# Minibinder mutations against a Bacteroidales DUF4468 protein

The target is a DUF4468 domain-containing protein from Bacteroidales.

Target sequence: MRKIQFLLATWMFAIVTCGAMPAYAQAQAQTQVPTKAQTKAAEKAGKARAKALKKEGWMTDSAEPLEIIIMHHLLKTDNYGGTGEEYVGNAQAVKNITLGGRMARSDARTQYADMNKAIVKGRINDSSKSISDEQAEAFVATYETMVMQEFDGDLRQSYTIYRPMKDGKYEVRVYFWLDADRASQARIKALQHAAAEAKLSQEVADSMSKFIKDGFKKETPAN

Starting minibinder: SDSPAEKRLKEIIKELMSKISSEKALRLLESAKIDALAIIRAGGSLDEGVKYFRDIFEQLASQ

This is the structural model for those sequences.
């Protein structure tokens, strides 16, 4: 499987103004039609992933073949010409697949928030003698919470797999995709909100917002 | 502003979460709260929102 590491973060600075978001998002979606080569690569990767998952005992609740579901998911991601990032959530020892899917969504969101927390914690600790330790801790904690809240509407479920565990319970895994432009918009909004709550200056908030936009453009999926 | 159903759901969630000491479980429940509230905002009933959250709560509490 080949993965394209670049994100289109340049979209994000224009999206902070939420009122135009639906129309802007629609226009952006139309620019990401996969080539025949990208489609063939996604088909090959989908077959390979499906084979590996079936060998490990995973099943799907869809009528479509697993390899086709995976191919459609991959085509939405940046490795195959899409604009999305893949996220995976897990739930173990769940009593049924529907509940497992809900818990897996929560798991994916919290993993995303943890990644975002680590990134801003590293930057705020490096960046300024003008903020106190208490302000930095409050900012980081609030940002993590806000990222979960601002992210909510954009995490899209692609497919669910499950396998039995002991005692009639299941392991459930859900694959999601998240549009990179919407994710960047949500991070910037969350950061500005958290900075205001922590009483950081607007100059610090803007500097952190620029860092997040630039940083997630480069290596956000590689954390 | 919150509807009456949203306010009641938040009260129920606060009470349930007060019974959990695991930081990991509380973080998963913060995420579940977002989805439960979204059900109400999309036109779901209070009972649907409560059931969504409570099912996840009970699974986590049993682990």
């Amino acid at each position: 499987m080949r993965k394209i590491q670049f994100l289109l973060a340049t979209w994000m600075f224009a999206i902070v103004t939420c009122g135009a978001m639906p129309a802007y998002a629609q226009a952006q979606a139309q620019t990401q039609v996969p080539t025949k080569a990208q489609t063939k690569a996604a088909e090959k990767a989908g077959k390979a992933r499906a084979k590996a998952l079936k060998k490990e005992g995973w099943m799907t609740d869809s009528a479509e073949p697993l390899e086709i579901i995976i191919m459609h998911h991959l085509l939405k991601t940046d490795n195959y010409g899409g604009t999305g990032e893949e996220y995976v959530g897990n739930a173990q020892a769940v009593k049924n697949i529907t509940l497992g899917g809900r818990m897996a969504r929560s798991d994916a969101r919290t993993q995303y928030a943890d990644m975002n927390k680590a990134i801003v914690k590293g930057r705020i600790n490096d960046s300024s003698k003008s903020i106190s330790d208490e302000q930095a801790e409050a900012f980081v904690a609030t940002y993590e919470t806000m990222v979960m809240q601002e992210f909510d509407g954009d995490l899209r479920q692609s497919y669910t797999i499950y396998r039995p565990m002991k005692d009639g319970k299941y392991e459930v895994r859900v694959y999601f995709w998240l549009d990179a432009d919407r994710a960047s918009q949500a991070r910037i909004k969350a950061l500005q909100h958290a900075a205001a709550e922590a009483k950081l200056s607007q100059e610090v908030a803007d500097s952190m917002s620029k860092f997040i936009k630039d940083g997630f453009k480069k290596e956000t999926p590689a954390n | 502003s919150d509807s009456p159903a949203e306010k009641r759901l938040k009260e129920i969630i606060k009470e349930l979460m007060s019974k959990i000491s695991s930081e990991k479980a509380l973080r998963l429940l913060e995420s579940a709260k977002i989805d439960a509230l979204a059900i109400i905002r999309a036109g779901g009933s209070l009972d649907e929102g409560v059931k969504y959250f409570r099912d996840i709560f009970e699974q986590l509490a049993s682990q």

All structures and binding effects described here are computed, and none is measured.

Round 1. Gln59Leu changes a residue of binder helix 3 that hydrogen-bonds to the backbone of target Ala93 and rests against Val94, Leu99 and Met103. The variant is predicted to bind far less strongly than the starting design, which remains the running best. No reliable binding arrangement emerges. Leucine keeps the bulk but cannot make the side-chain hydrogen bond, which may be what positions this end of the helix.

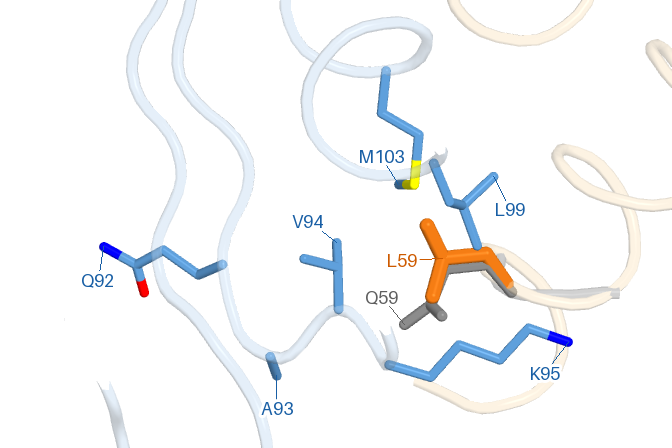
Gln59Leu laid onto the earlier pose near target Ala93, Val94, Leu99 and Met103, with the old side chain gray, the new one orange and target residues blue. These views use one predicted model apiece and draw its polar contacts as dashes; only those that persist from model to model count as bonds in the text.

Round 2. Ile13Ala shortens a side chain in binder helix 1 that has no stable target contact. With it, the binder's predicted hold on the target tightens, and the mutation is carried forward. Ala13 makes no lasting contact either, so the interface does not explain the gain.

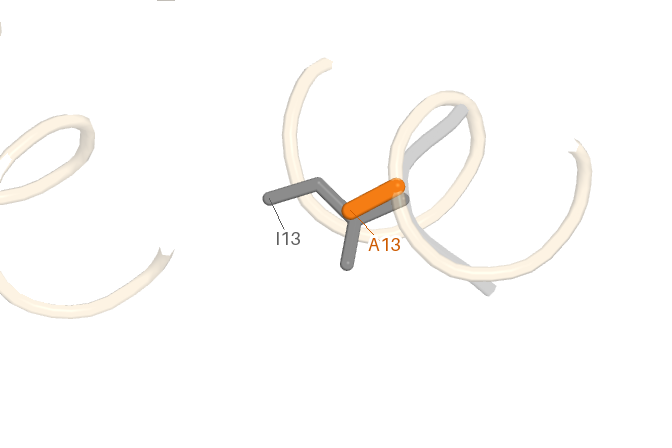
Ile13Ala, with no target residue near enough to draw.

Round 3. Tyr52Gln+Gln63Phe replaces a helix 3 ring that lies against target Arg102, and the binder's last residue, which hydrogen-bonds to the backbone of target Gln92. The pair is predicted to be strongly unfavorable for binding and is dropped. The binder cannot be placed with confidence. Losing the ring's flat packing surface, the terminal hydrogen bond or both could be responsible.

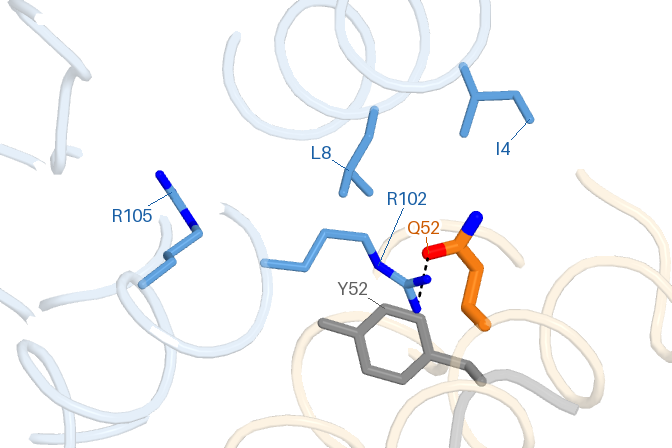
Tyr52Gln, with target residues including Arg102 and Arg105.

Round 4. Asp55Val alters the helix 3 residue that forms a salt bridge with target Arg102. The variant is expected to bind much less strongly than the running best and is set aside. Its position on the target is uncertain. Valine cannot pair with arginine's charge and fits helices rather poorly, either of which may contribute.

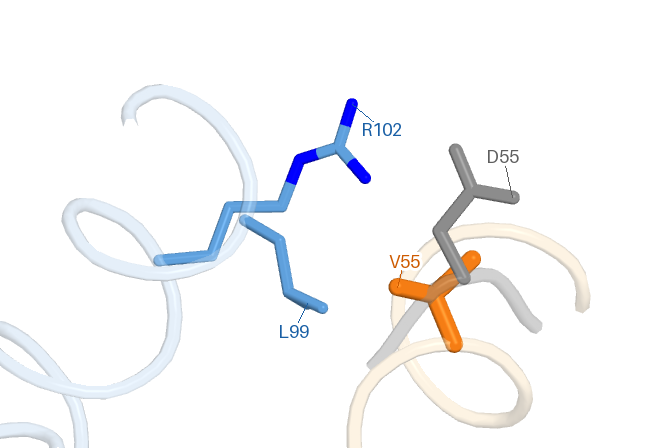
Asp55Val beside target Leu99 and Arg102.

Round 5. Glu30Pro+Gln63Asn changes a helix 2 residue that grazes target Met148, along with the hydrogen-bond partner of target Gln92. The modelled hold loosens sharply, and neither mutation is kept. No dependable complex results. Proline could distort helix 2, and the shorter asparagine could fall short of the target backbone, but the effects are not separated.

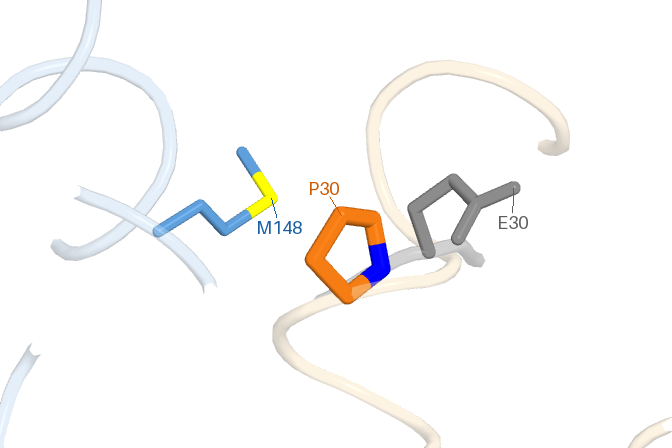
Glu30Pro laid onto the earlier pose, next to target Met148.

Round 6. Arg27Gln+Gly49Ala replaces a helix 2 arginine that contacts target Thr110 and forms salt bridges with Asp114 and Glu144, plus a helix 3 glycine with no persistent target contact. The pair is predicted to be favorable for binding and joins the running best. Gln27 gives up the salt bridges, stays against Thr110 and gains a backbone hydrogen bond to it. Ala49 remains outside the interface and might steady its helix, though neither mutation can be credited alone.

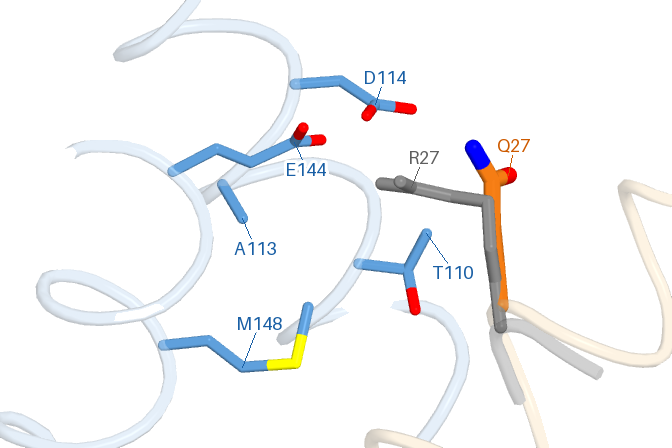
Arg27Gln among target Thr110, Asp114 and Glu144.

Round 7. Asp35Asn swaps an acid for an amide in helix 2, where aspartate forms salt bridges with target Arg105 and Arg109. The variant is computed to bind far less strongly than the running best and is discarded. It has no well-defined placement. Since asparagine is nearly the same size, the negative charge is probably what these arginines require.

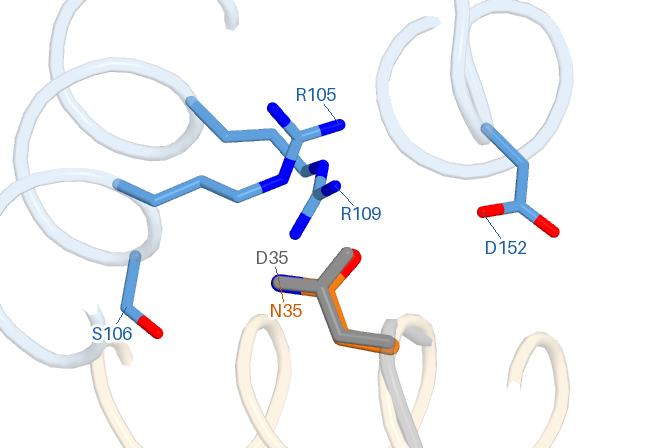
Asp35Asn laid onto the earlier pose, near target Arg105 and Arg109.

Round 8. Asp35Glu lengthens the same acidic partner of target Arg105 and Arg109. The predicted hold loosens, so Asp35 stays. Glu35 keeps both salt bridges and leans on Arg109, but sits near the like charge of target Asp152. Backbone hydrogen bonds between binder Gln27 and target Thr110, and between binder Ser31 and target Ser106, disappear. The extra length may nudge helix 2 out of place.

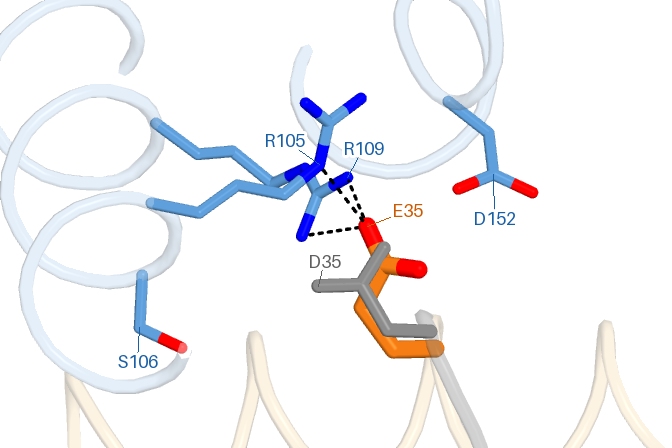
Asp35Glu with target Arg105, Arg109 and Asp152.

Round 9. Gln27Thr+Ala38Lys alters helix 2 at the glutamine that touches and hydrogen-bonds to target Thr110, and at an alanine without a regular target partner. The combination is predicted to be unfavorable for binding and is not retained. Thr27 still touches Thr110 but lacks the backbone hydrogen bond. Lys38 forms a salt bridge with target Asp154 while approaching the positive Arg109. That repulsion or the missing bond may outweigh the new pairing.

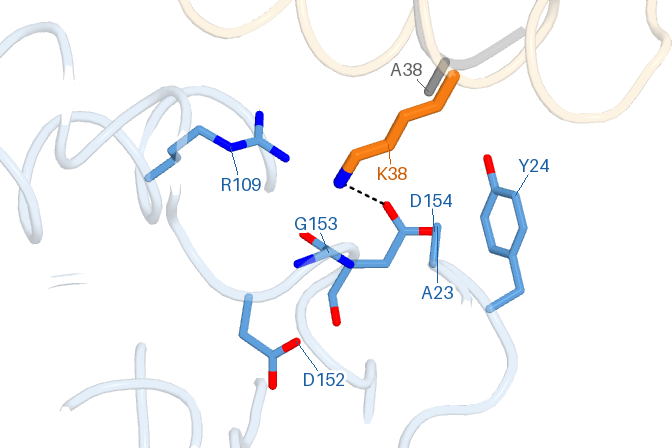
Ala38Lys near target Arg109, Asp152 and Asp154.

Round 10. Glu48Pro+Gln63Tyr changes a helix 3 residue with no sustained target contact, and the terminal glutamine bonded to the backbone of target Gln92. The variant is predicted to bind much less strongly than the running best and is dropped. Its contacts cannot be assigned reliably. Proline may disrupt helix 3, although the loss of Gln63 could also matter.

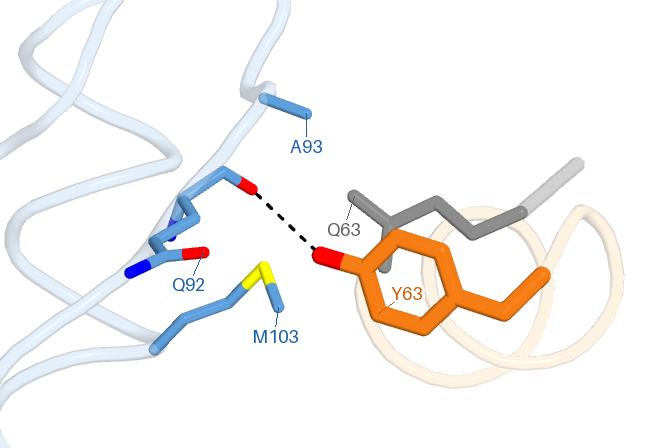
Gln63Tyr with target Gln92, Ala93 and Met103.

Round 11. Gln27Lys+Asp55Val replaces the binder's partner for target Thr110 and its salt-bridge partner for target Arg102. The computed hold loosens greatly, and the running best stands. No trustworthy arrangement is found. Asp55Val alone causes a large loss in round 4, so it could account for this one, which says little about Lys27.

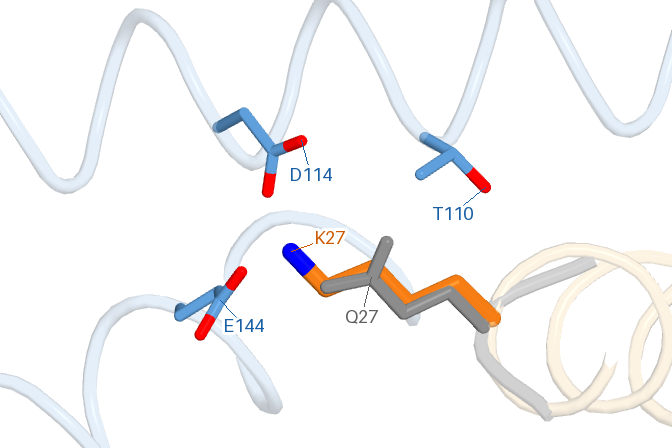
Gln27Lys laid onto the earlier pose, with target Thr110, Asp114 and Glu144.

Round 12. Asp55Glu+Gln59Glu changes the helix 3 acid paired with target Arg102, and the glutamine that bonds to the target Ala93 backbone beside Val94, Leu99 and Met103. The pair is predicted to be highly unfavorable for binding and is left out. The binder shifts on the target. Glu55 keeps the salt bridge, while Glu59 keeps the packing but bonds to the backbone of target Lys95 instead. A charge against this largely nonpolar patch may be costly, as may the longer reach at position 55.

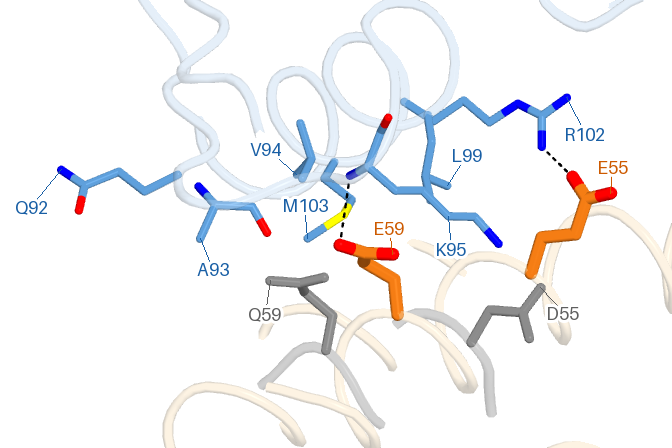
Asp55Glu+Gln59Glu with target Ala93, Lys95, Leu99, Arg102 and Met103.

Round 13. Gln27Arg+Ser31Phe restores the original arginine beside target Thr110 and replaces a helix 2 serine that nestles against target Ser106 and Arg109, hydrogen-bonding to both. The variant is expected to bind far less strongly than the running best and is discarded. Where it would sit is unclear. Arg27 is accommodated in the starting design, so a bulky ring in the serine's narrow space is the likelier cause, though it is not tested alone.

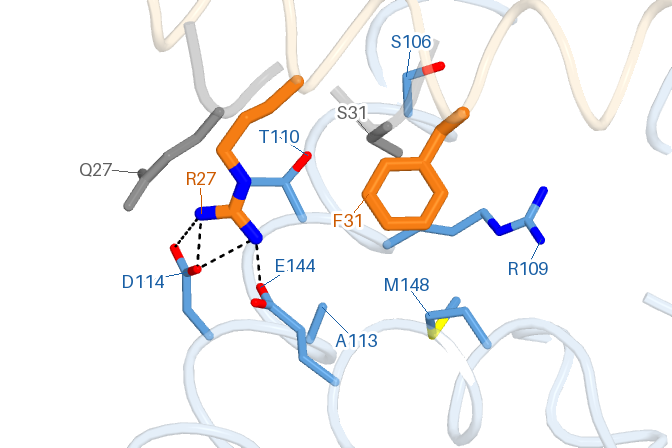
Gln27Arg+Ser31Phe with target Ser106, Arg109, Thr110 and Asp114.

Round 14. Ala42Lys+Lys51Gln changes residues in binder helices 2 and 3, neither in steady contact with the target. The predicted hold tightens, and both are carried forward. The new side chains also lack lasting contacts. Elsewhere, binder Gln27 loses its backbone hydrogen bond to target Thr110, and binder Ser31 and Ile56 stop packing against target Arg109 and Arg102, respectively. These contact changes do not explain the gain.

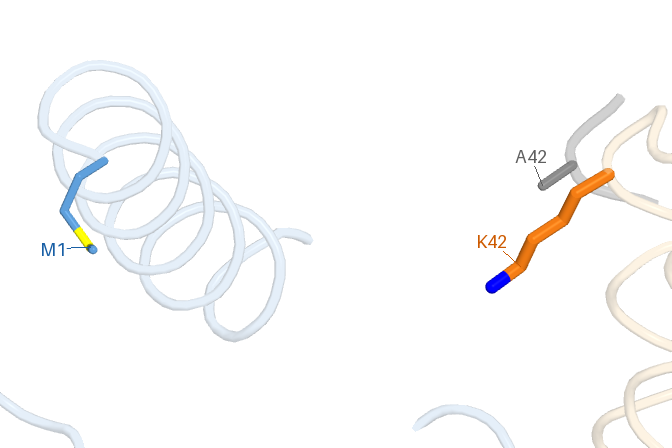
Ala42Lys with target Met1.

Round 15. Leu28Val+Ala32Glu alters a helix 2 leucine lying against target Ser106 and Asp107, and an alanine that just brushes Ser106. The pair is computed to be strongly unfavorable for binding and is not kept. Val28 only skims target Ser106 and Thr110. Glu32 gains a salt bridge with target Arg102 and a hydrogen bond to Ser106, and neighboring contacts rearrange. The new polar bonds may not repay the lost leucine packing or the cost of removing water from glutamate.

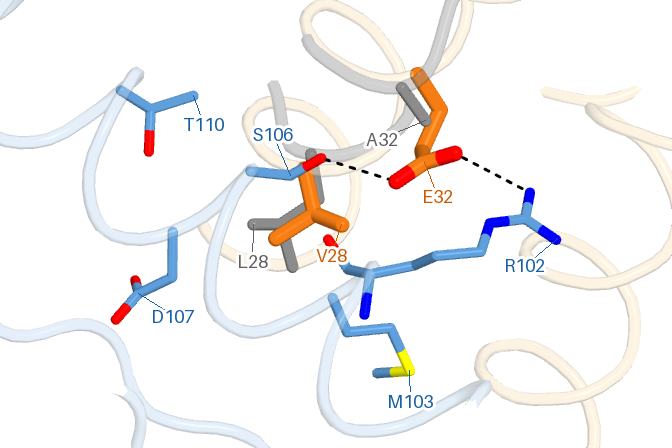
Leu28Val+Ala32Glu with target Arg102, Ser106, Asp107 and Thr110.

Round 16. Ile56Phe puts a ring at a helix 3 position that contacts only target Met103 in the running best. The variant is predicted to bind more strongly and becomes the running best. Phe56 reaches target Leu99, Arg102, Met103 and Ser106. Binder Ser31 now hydrogen-bonds to the Ser106 side chain instead of its backbone, and binder Ile34 loses contact with target Asp152. The broader side chain probably fills the space along the target helix more completely.

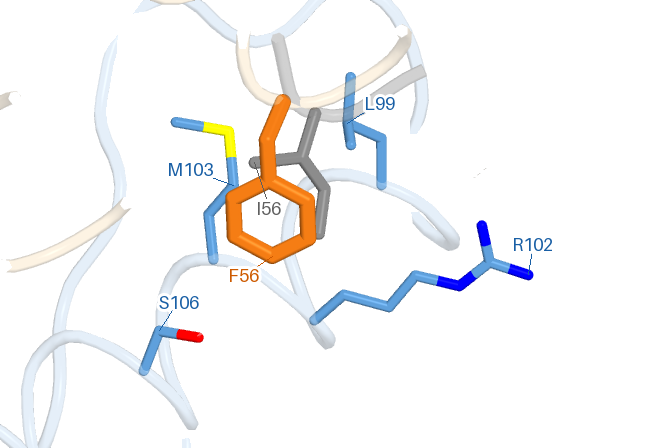
Ile56Phe with target Leu99, Arg102, Met103 and Ser106.

Round 17. Asp35Pro+Phe56Arg replaces the acid paired with target Arg105 and Arg109, and the ring covering Leu99, Arg102, Met103 and Ser106. The modelled hold loosens sharply, and both mutations are dropped. No convincing complex forms. Proline removes the charge and may bend helix 2, while Arg56 would bring positive charge close to target Arg102. Either could be enough.

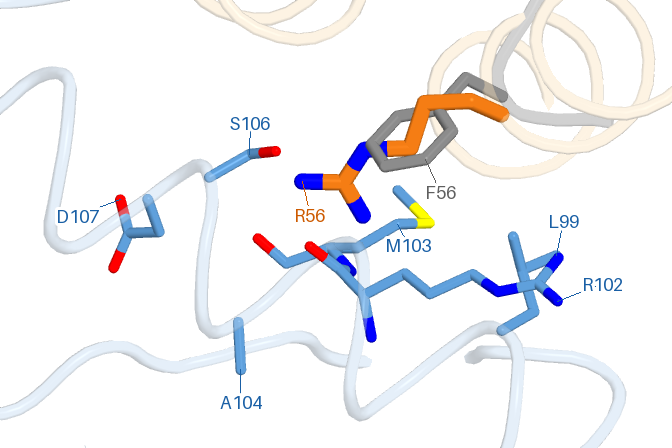
Phe56Arg laid onto the earlier pose, near target Leu99, Arg102 and Met103.

Round 18. Ile34Gln changes a helix 2 residue that rests against target Arg109, Met148 and Gln149. It is predicted to be very unfavorable for binding and is not adopted. Gln34 has no stable target contact. Binder Ser31 loses its backbone hydrogen bond to Arg109, and binder Asp35 loses its salt bridge to target Arg105 and lies near the like-charged Asp152. Isoleucine's nonpolar packing seems to keep these neighboring polar contacts aligned.

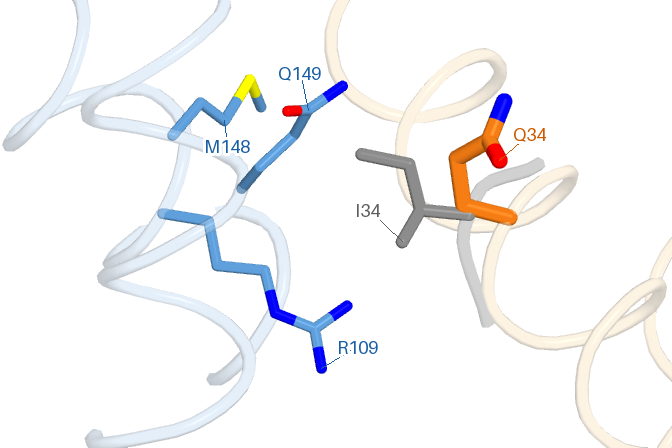
Ile34Gln with target Arg109, Met148 and Gln149.

The overall best design comes from round 16 and carries Ile13Ala+Arg27Gln+Ala42Lys+Gly49Ala+Lys51Gln+Ile56Phe. It is predicted to bind far more strongly than the starting design, with a confidently modelled interface.

Final sequence: SDSPAEKRLKEIAKELMSKISSEKALQLLESAKIDALAIIRKGGSLDEAVQYFRDFFEQLASQ

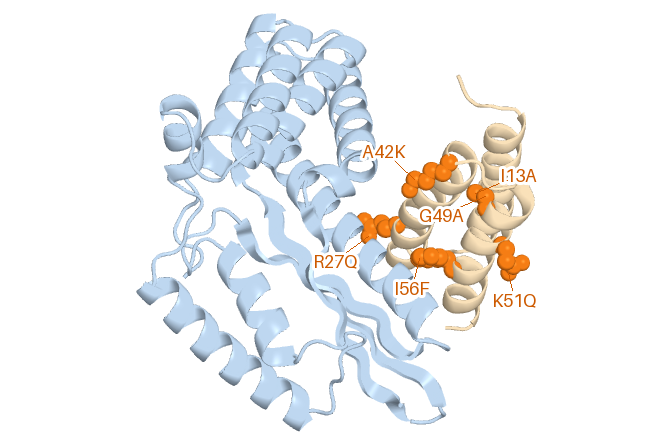
The final complex, with the target pale blue, the binder pale orange and side chains that differ from the start as orange spheres.

The predictions favor a binder that sets helices 2 and 3 against the target's helical stretch from Leu99 to Asp114. On binder helix 2, they favor a short acid at position 35 for target Arg105 and Arg109, a nonpolar side chain at 34 against target Met148, and probably a small hydrogen-bonding residue at 31 and leucine at 28. In the final model, binder Gln27 touches target Thr110 and hydrogen-bonds to Asp114, while binder Lys24 pairs with target Asp107.

On binder helix 3, they favor an aromatic ring at 56 over target Leu99 and Met103, and a neutral amide at 59 that bonds to the backbone of target Ala93 and Lys95. Binder Tyr52, Leu60 and Gln63 contact target Arg102, Met103 and Gln92, respectively, though none is tested alone. Aspartate is preferred to valine at 55, even though its salt bridge is not among the final contacts.

The predictions disfavor neutralizing or lengthening binder Asp35, making position 34 polar and removing the amide at 59. Variants with helical prolines or a bulky residue at 31 also fare poorly, always alongside another mutation. An added salt bridge does not guarantee better predicted binding, and mutations outside the interface can improve it.